A glutamate on a helix of the target, an ASCH domain-containing protein from Micrococcales, was hydrogen bonded to three consecutive CDR-H2 residues of the starting antibody Fv. All structures were predicted, and every effect described reflects a computed assessment of the interface rather than a measurement.

Target: MTDSDPSTVHFHQKHHEAIISGEKVTTVRWNESVRVGDATFVFDDHPTAEPLAGTITAVHQYRLDTLTAEQARQPPETDMQLFGQQLRENYYPDMPDDAVVEVAELSIRPAR

Starting Fv: VH: QVQLVQSGAEVKKPGSSVKVSCKASGGTFRKGVIHWVRQAPGQGLEWMGEIGLYSGLTDYNQRFKGRVTITADESTSTAYMELSSLRSEDTAVYYCARGDFLFQFELIAIWGQGTLVTVSS VL: DIVMTQTPLSLSVTPGQPASISCRSSQSLQYRYPSNILHWYLQKPGQSPQLLIYEASNRLSGVPDRFSGSGSGTDFTLKISRVEAEDVGVYYCMQDKRSPYTFGQGTKLEIK

A model of the two together, with the target as the first chain:
């Protein structure tokens, strides 16, 4: 009874190629409910891609001000201070300097 | 660092087709999206379409009414744009561009040098 | 299609003086809170376009801090606080919120 339906996780249409290719394996969110388990990945306004069967395999909480490239699954040379700045400016203008962010790990389920 | 090198300039007659190549080097070809953008002389930029290099999915600007076909060949790390039924208005520089993954965004940031296609009788 | 309208189409600026370029979209470019899928490119004479500002206000690494972007929804501005000779070229705003992706007409910046 407590098993829930797959959650819905929205992405901009541009992320479709990166997610299916394995280039994008995480999503960093703040103050959003992201839960471990089966998910449907929806690519907003994508002209051809259907929703994708996926899984949130883990959700880790990290302080944004100490989040490492490795923890966010970014290339080692990634400027994580700039990463945090643009996350705030583009998505979360009210996010405090000491925010705890959620790093959700993504996996796709095979198509039949 | 990925670099995009395009084929050389071409002169074409109206009604013919042109196929411009875009070779990627210095990175992984199978990932990302290749876009094609053209620029008529003295004019602005016009997005023509894209191809997902992993999925093979294409999306075209309907302004071209099926005259554009975008393909990719992994074995040669090369994307192609073919424009058919050429008109004089298709005289332009044709650019390929690749999305570059920056943080959580894919941004059209890496551009080829451009290929001039001249359509004249 | 989302129509992008730039003003002015041409600027002639004395070195060291500010410049401001407006971009208006026919539809809101806001995608999720508060992101705006709007970017600014510079095409220097004889060169391919280069990305300057992404997501309305974020400078790409290596872009001088005299460049700034602002705006939301349908109304966006690129500012150059002190124009230098290397800033000459044509500036384009571009949206990739919804296919087909579209550019503004361009604003030619010249040094007087």
């Amino acid at each position: 009874m407590t098993d829930s339906d797959p959650s819905t996780v929205h992405f901009h249409q541009k992320h479709h190629e990166a997610i299916i290719s394995g280039e994008k394996v995480t999503t960093v969110r703040w103050n959003e409910s992201v839960r471990v388990g089966d998910a449907t990945f929806v690519f907003d306004d994508h002209p051809t891609a259907e929703p994708l069967a996926g899984t949130i395999t883990a959700v880790h909480q990290y302080r944004l001000d100490t989040l490492t490239a490795e923890q966010a699954r970014q290339p080692p040379e990634t400027d994580m201070q700039l990463f945090g700045q643009q996350l705030r400016e583009n998505y979360y203008p009210d996010m405090p300097d000491d925010a705890v962010v959620e790093v959700a790990e993504l996996s796709i389920r095979p198509a039949r | 660092q990925v670099q995009l090198v395009q084929s050389g300039a071409e002169v074409k007659k109206p009604g013919s087709s042109v196929k411009v190549s875009c070779k990627a080097s210095g990175g992984t070809f199978r990932k990302g999206v290749i876009h094609w953008v053209r620029q008529a002389p003295g004019q602005g930029l016009e997005w023509m379409g894209e191809i997902g290099l992993y999925s093979g999915l294409t999306d075209y600007n309907q302004r071209f009414k099926g005259r554009v076909t975008i393909t990719a060949d992994e074995s040669t790390s090369t994307a192609y744009m073919e424009l058919s039924s050429l008109r004089s208005e298709d005289t332009a520089v044709y650019y390929c561009a690749r999305g570059d993954f920056l943080f959580q965004f894919e941004l059209i940031a890496i551009w080829g040098q451009g290929t001039l296609v001249t359509v004249s009788s | 299609d989302i129509v992008m309208t730039q003003t002015p189409l041409s600027l002639s600026v004395t070195p060291g003086q500010p410049a401001s370029i407006s971009c208006r979209s026919s539809q809101s470019l806001q995608y999720r809170y508060p992101s705006n899928i709007l970017h600014w490119y510079l095409q220097k004479p004889g060169q391919s376009p280069q990305l300057l500002i992404y997501e309305a206000s974020n400078r790409l690494s290596g872009v001088p801090d005299r460049f700034s972007g602002s705006g939301s929804g349908t109304d966006f501005t690129l500012k150059i606080s002190r124009v230098e000779a290397e800033d000459v070229g044509v500036y384009y705003c571009m949206q990739d919120k919804r296919s087909p992706y579209t550019f503004g007409q361009g604003t030619k910046l010249e040094i007087k």

Heavy- and light-chain residues carry the prefixes H: and L:, and target residues carry none; numbering is sequential along each chain. Each design was made from, and compared with, the best one so far, called the parent sequence.

The first design, with leucine in place of H:Lys31 and asparagine in place of L:Asp96, was predicted to diminish binding greatly. The lysine had rested against Glu23, and the aspartate had formed a salt bridge with Lys14. Losing that charge pair may have mattered, but the new complex could not be modelled reliably, and neither change was isolated.

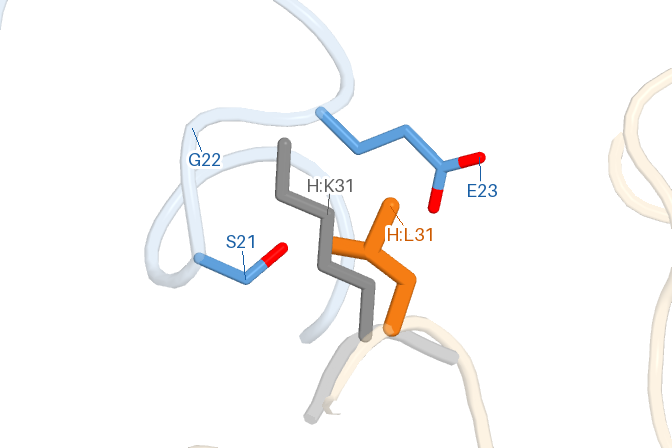
Leucine (orange) in place of H:Lys31 (gray), with target residues Ser21, Gly22 and Glu23 (blue). Only one of the repeated predictions is pictured each time, with dashes for its possible hydrogen bonds; a bond that most other predictions lack is treated as absent in the text.

Glycine in place of L:Pro34 and asparagine in place of L:Lys97 left predicted affinity about the same. Glycine gave up most of the proline's packing on Asn90, Tyr91 and Pro93. New hydrogen bonds, from the asparagine to His12 and Gln13 and from L:Tyr33 to Glu32, may have compensated.

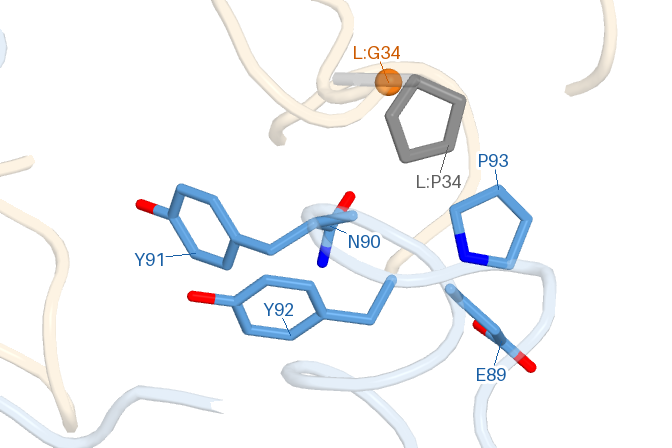
Glycine in place of L:Pro34, with Asn90, Tyr91 and Pro93.

Asparagine in place of H:Lys31 was computed to be neutral. It kept the CDR-H1 contact with Glu23 and added a hydrogen bond, suggesting that a positive charge was dispensable here.

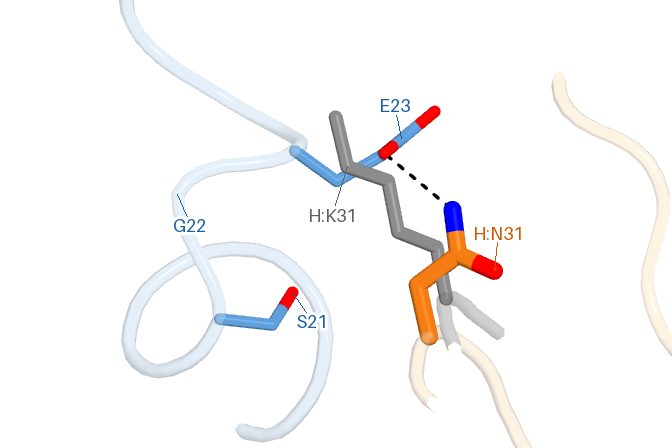
Asparagine in place of H:Lys31, with Ser21, Gly22 and Glu23.

With leucine in place of H:Lys31 and proline in place of H:Glu106, predicted affinity was lower. Leucine still lay against Glu23. Proline touched Lys14 but lacked the glutamate's backbone hydrogen bond to it, and H:Gln104 lost its bond to the Val28 backbone, pointing tentatively to a disturbed CDR-H3.

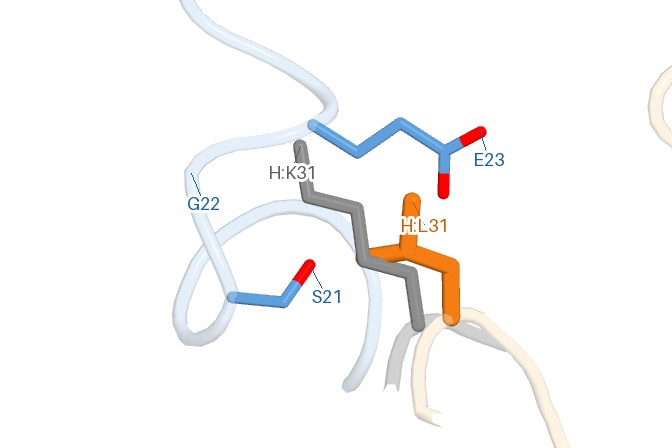
Leucine in place of H:Lys31, with Ser21, Gly22 and Glu23.

A design combining isoleucine in place of H:Phe103, histidine in place of H:Gln104, aspartate in place of H:Leu107 and glutamine in place of L:Tyr33 was computed to be unfavorable. The phenylalanine had covered Thr78, Leu82, Phe83 and Gln86, whereas isoleucine found no lasting contact. Histidine bonded to Gln86 instead of His15 and Val28, and the tyrosine's packing on Pro93 disappeared. A new salt bridge from the aspartate to Lys14 apparently could not offset these losses.

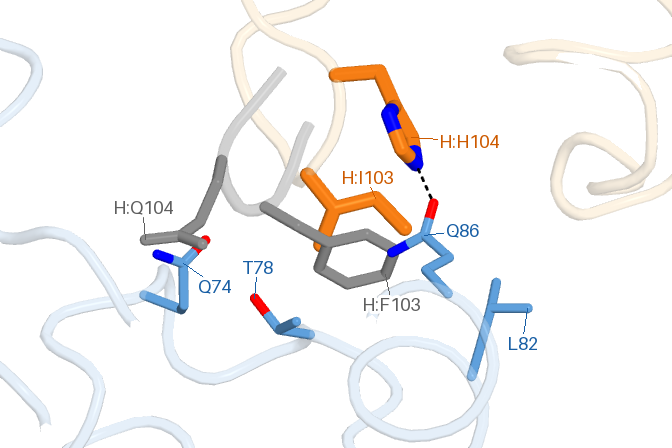
Histidine in place of H:Gln104 and isoleucine in place of H:Phe103, with Thr78, Leu82 and Gln86, the old binder overlaid on the new pose.

Phenylalanine in place of H:Tyr54, together with lysine in place of H:Glu106, had little effect on predicted binding. Phenylalanine preserved the backbone bond to Glu17 and the packing on Ile20 and Ser21, so the hydroxyl seemed unnecessary. Lysine formed a salt bridge with Glu23, but H:Asp100 now also lay near that carboxylate, perhaps cancelling the benefit.

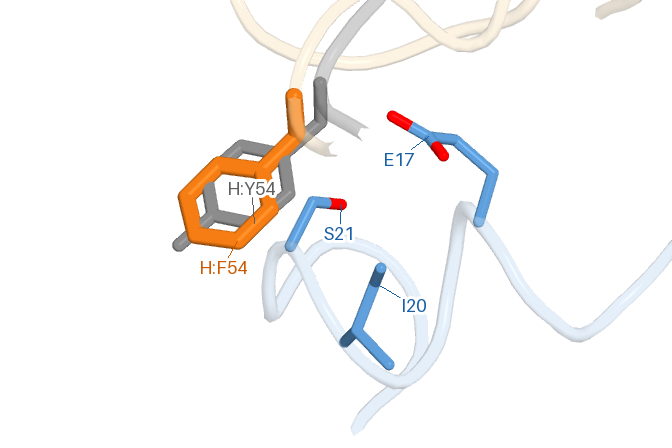
Phenylalanine in place of H:Tyr54, with Glu17, Ile20 and Ser21.

Arginine in place of H:Tyr54, threonine in place of H:Leu57, isoleucine in place of H:Phe103 and glutamate in place of L:Asp96 were together computed to be strongly unfavorable. Two aromatic rings that had packed on the target were removed, and the partner of Lys14 was lengthened. No dependable binding geometry emerged, so the cause remained open.

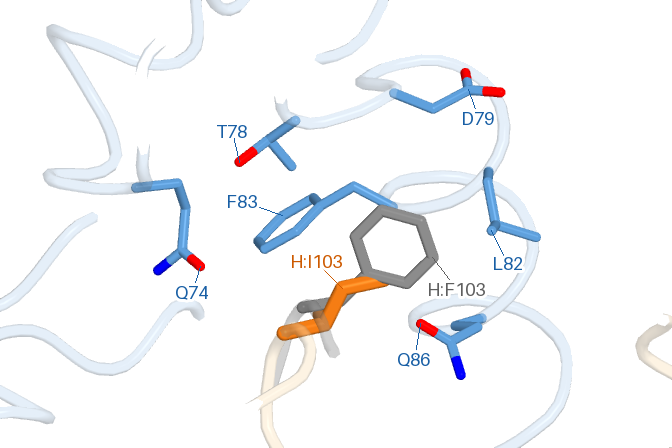
Isoleucine in place of H:Phe103, with Thr78, Leu82, Phe83 and Gln86.

Leucine in place of H:Phe101, glutamate in place of H:Gln104, isoleucine in place of H:Glu106 and aspartate in place of L:Asn58 were together predicted to boost binding greatly. The new glutamate formed a salt bridge with Lys24 while retaining the backbone bond to His15 and contact with Phe83. Leucine lay against Glu23 and Lys24, where phenylalanine had met Ala18 and Lys24, and isoleucine added packing on Lys14 and His15. The aspartate kept the hydrogen bond to Asn90, although close to the like charge of Glu89. The salt bridge and nonpolar packing were plausible contributors, but their shares could not be separated. This design became the parent sequence.

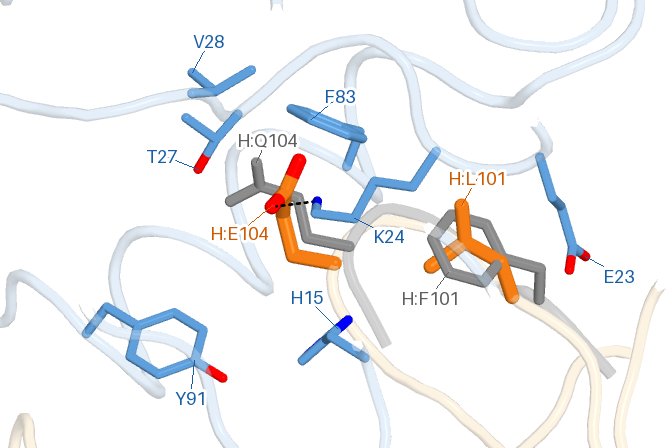
Glutamate in place of H:Gln104 and leucine in place of H:Phe101, with His15, Glu23, Lys24 and Phe83.

With proline in place of H:Ile106, predicted affinity was much lower. The contacts did not explain this, since the backbone bond to Lys14 and the packing on Lys14 and His15 all persisted. Proline restricts backbone geometry and may have strained the loop.

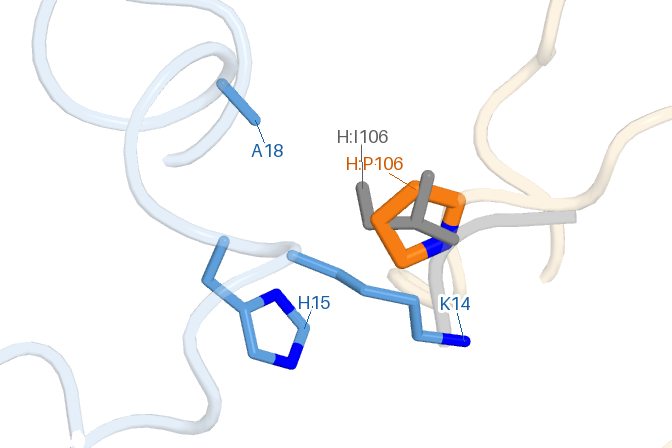
Proline in place of H:Ile106, with Lys14, His15 and Ala18.

Arginine in place of H:Leu101 and methionine in place of H:Phe103 were computed to be neutral as a pair. Arginine bonded to the Glu23 backbone but brought positive charge near Lys24. Methionine, long and flexible, still reached Thr78, Leu82 and Phe83, and thus seemed able to stand in for the ring.

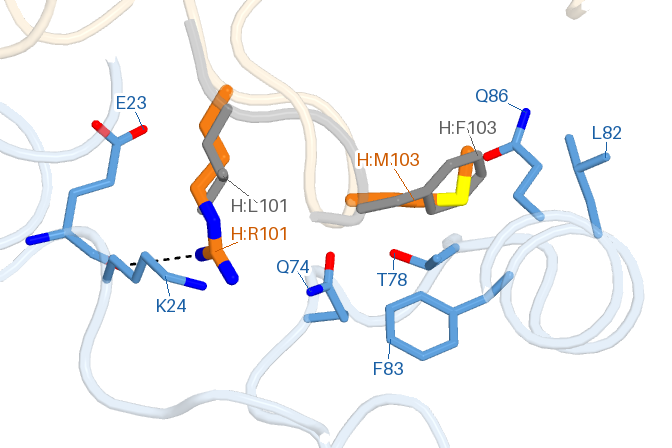
Methionine in place of H:Phe103 and arginine in place of H:Leu101, with Glu23, Lys24, Leu82 and Phe83.

Glutamine in place of L:Ser35 was computed to be favorable and joined the parent sequence. This CDR-L1 position kept its backbone-to-backbone bond with Asn90 but gained no contact of its own. The benefit may have been indirect: H:Glu104 acquired a backbone bond and packing with Tyr91, and L:Tyr33 regained contact with Pro93.

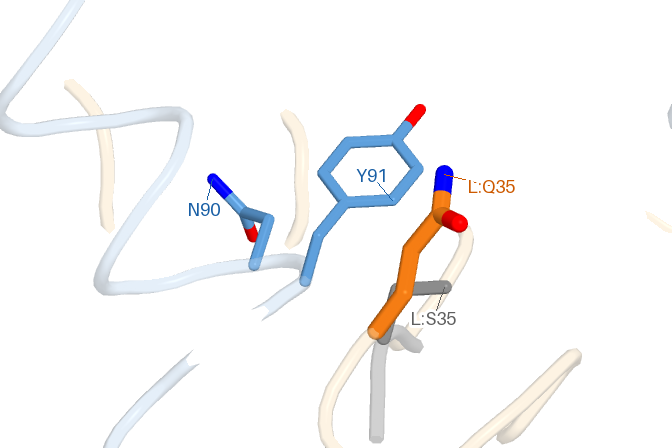
Glutamine in place of L:Ser35, with Asn90 and Tyr91.

With alanine in place of H:Gly99 and glutamine in place of H:Asp100, predicted affinity was higher, and both changes were carried forward. The aspartate had sat near Glu23, so the uncharged glutamine, which only grazed it, probably relieved repulsion. Alanine, like glycine, made no consistent target contact, but might have steadied the base of CDR-H3. Elsewhere, L:Lys97 gained a salt bridge with Asp45.

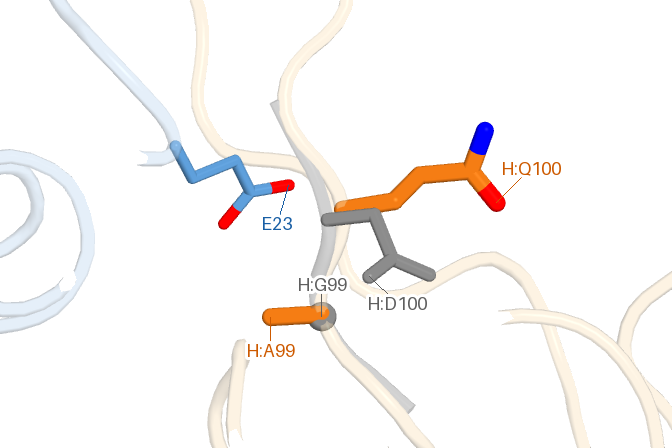
Glutamine in place of H:Asp100 and alanine in place of H:Gly99, with Glu23.

Arginine in place of H:Leu101, this time alone, left predicted affinity essentially unchanged. It exchanged leucine's packing on Glu23 and Lys24 for a hydrogen bond to the Glu23 backbone, a gain perhaps tempered by repulsion from Lys24.

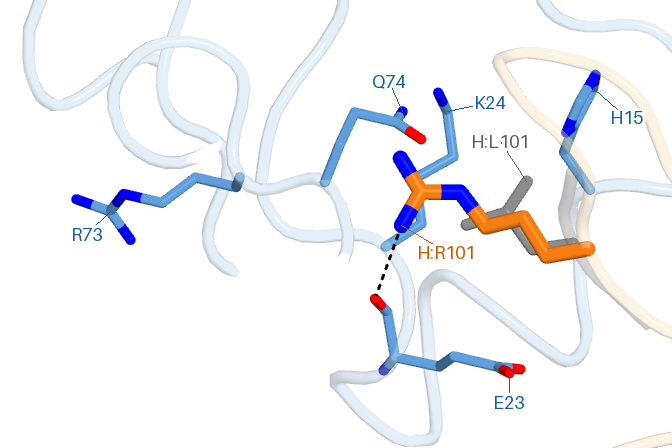
Arginine in place of H:Leu101, with His15, Glu23 and Lys24.

Histidine in place of L:Tyr33 was predicted to leave binding much as it was. The smaller ring lost contact with Pro93 and merely brushed Tyr91, implying that the tyrosine's packing contributed little.

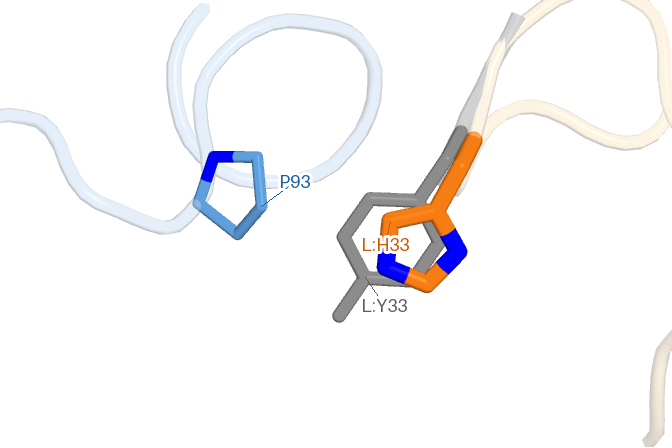
Histidine in place of L:Tyr33, with Pro93.

A design with lysine in place of H:Arg30, valine in place of H:Phe103, glutamate in place of H:Ile106 and arginine in place of L:Lys97 was predicted to diminish binding sharply. Valine reached only Phe83, while glutamate lost the His15 packing and put negative charge near Glu23. These were the likelier causes, because H:Arg30 had scarcely met the target and the new arginine kept the Asp45 salt bridge.

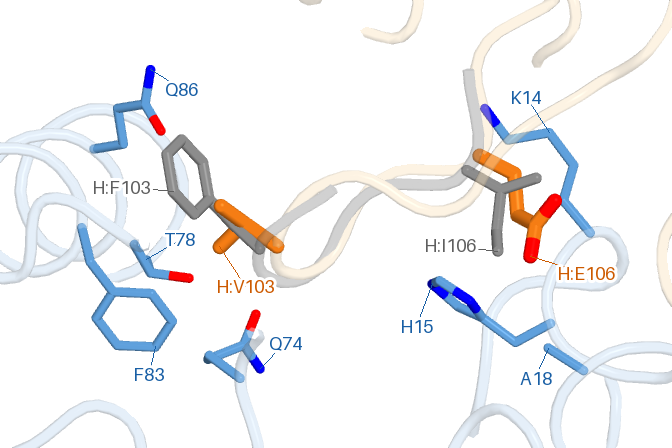
Valine in place of H:Phe103 and glutamate in place of H:Ile106, with Lys14, His15, Thr78 and Phe83.

Tryptophan in place of H:Glu104, paired with histidine in place of L:Pro34, was computed to be unfavorable. Tryptophan lay against Phe83, Gln86, Leu87 and Tyr91 but could not form the Lys24 salt bridge. Histidine kept the packing on Pro93 but not on Asn90 or Tyr91, and H:Phe105 also lost Tyr91. Either change could have outweighed the added aromatic contact.

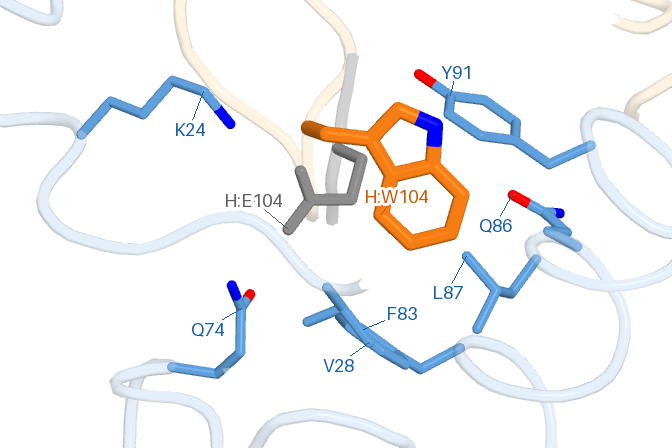
Tryptophan in place of H:Glu104, with Lys24, Phe83, Gln86, Leu87 and Tyr91.

With arginine in place of H:Lys31, predicted affinity was similar to that of the parent sequence. Arginine stayed against Glu23 and added a hydrogen bond to the Gly22 backbone, which may have done little more than replace one to water.

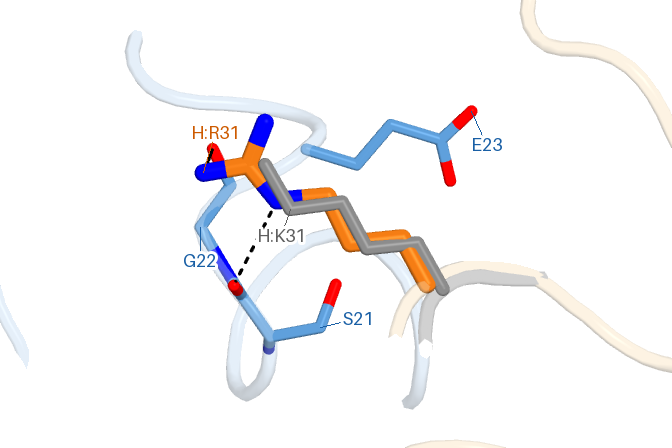
Arginine in place of H:Lys31, with Ser21, Gly22 and Glu23.

The best design overall carried H:Ala99, H:Gln100, H:Leu101, H:Glu104, H:Ile106, L:Gln35 and L:Asp58. Its predicted affinity was far higher than that of the starting Fv, and its interface was modelled with confidence.

Final Fv: VH: QVQLVQSGAEVKKPGSSVKVSCKASGGTFRKGVIHWVRQAPGQGLEWMGEIGLYSGLTDYNQRFKGRVTITADESTSTAYMELSSLRSEDTAVYYCARAQLLFEFILIAIWGQGTLVTVSS VL: DIVMTQTPLSLSVTPGQPASISCRSSQSLQYRYPQNILHWYLQKPGQSPQLLIYEASDRLSGVPDRFSGSGSGTDFTLKISRVEAEDVGVYYCMQDKRSPYTFGQGTKLEIK

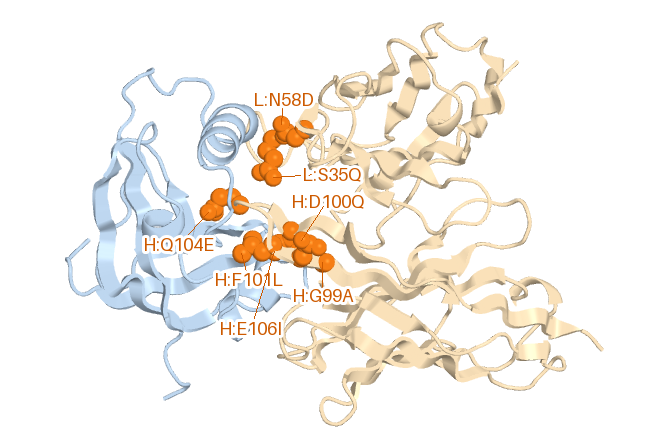
The final complex, with the target pale blue, the binder pale orange and side chains that differ from the start as orange spheres.

The predictions favored a CDR-H3 that combined nonpolar packing with well-placed charge. This meant phenylalanine, or possibly methionine, at H:103 against Thr78, Leu82 and Phe83; glutamate at H:104 facing Lys24; isoleucine at H:106 over Lys14 and His15; and an uncharged H:100 beside Glu23. These preferences came largely from combined changes, whereas glutamine at L:35, beside Asn90 and Tyr91, was favored on its own. The best design also retained the CDR-H2 hydrogen bonds to Glu17, the rings of H:Phe105 on Tyr91 and L:Tyr31 on His12, and salt bridges from L:Asp96 to Lys14 and L:Arg98 to Asp45.

Asparagine or arginine at H:31, arginine at H:101 and histidine at L:33 were tolerated without gain. The predictions argued most clearly against proline at H:106. Less certainly, because other changes accompanied them, they disfavored isoleucine or valine at H:103, histidine or tryptophan at H:104, and replacement of L:Asp96.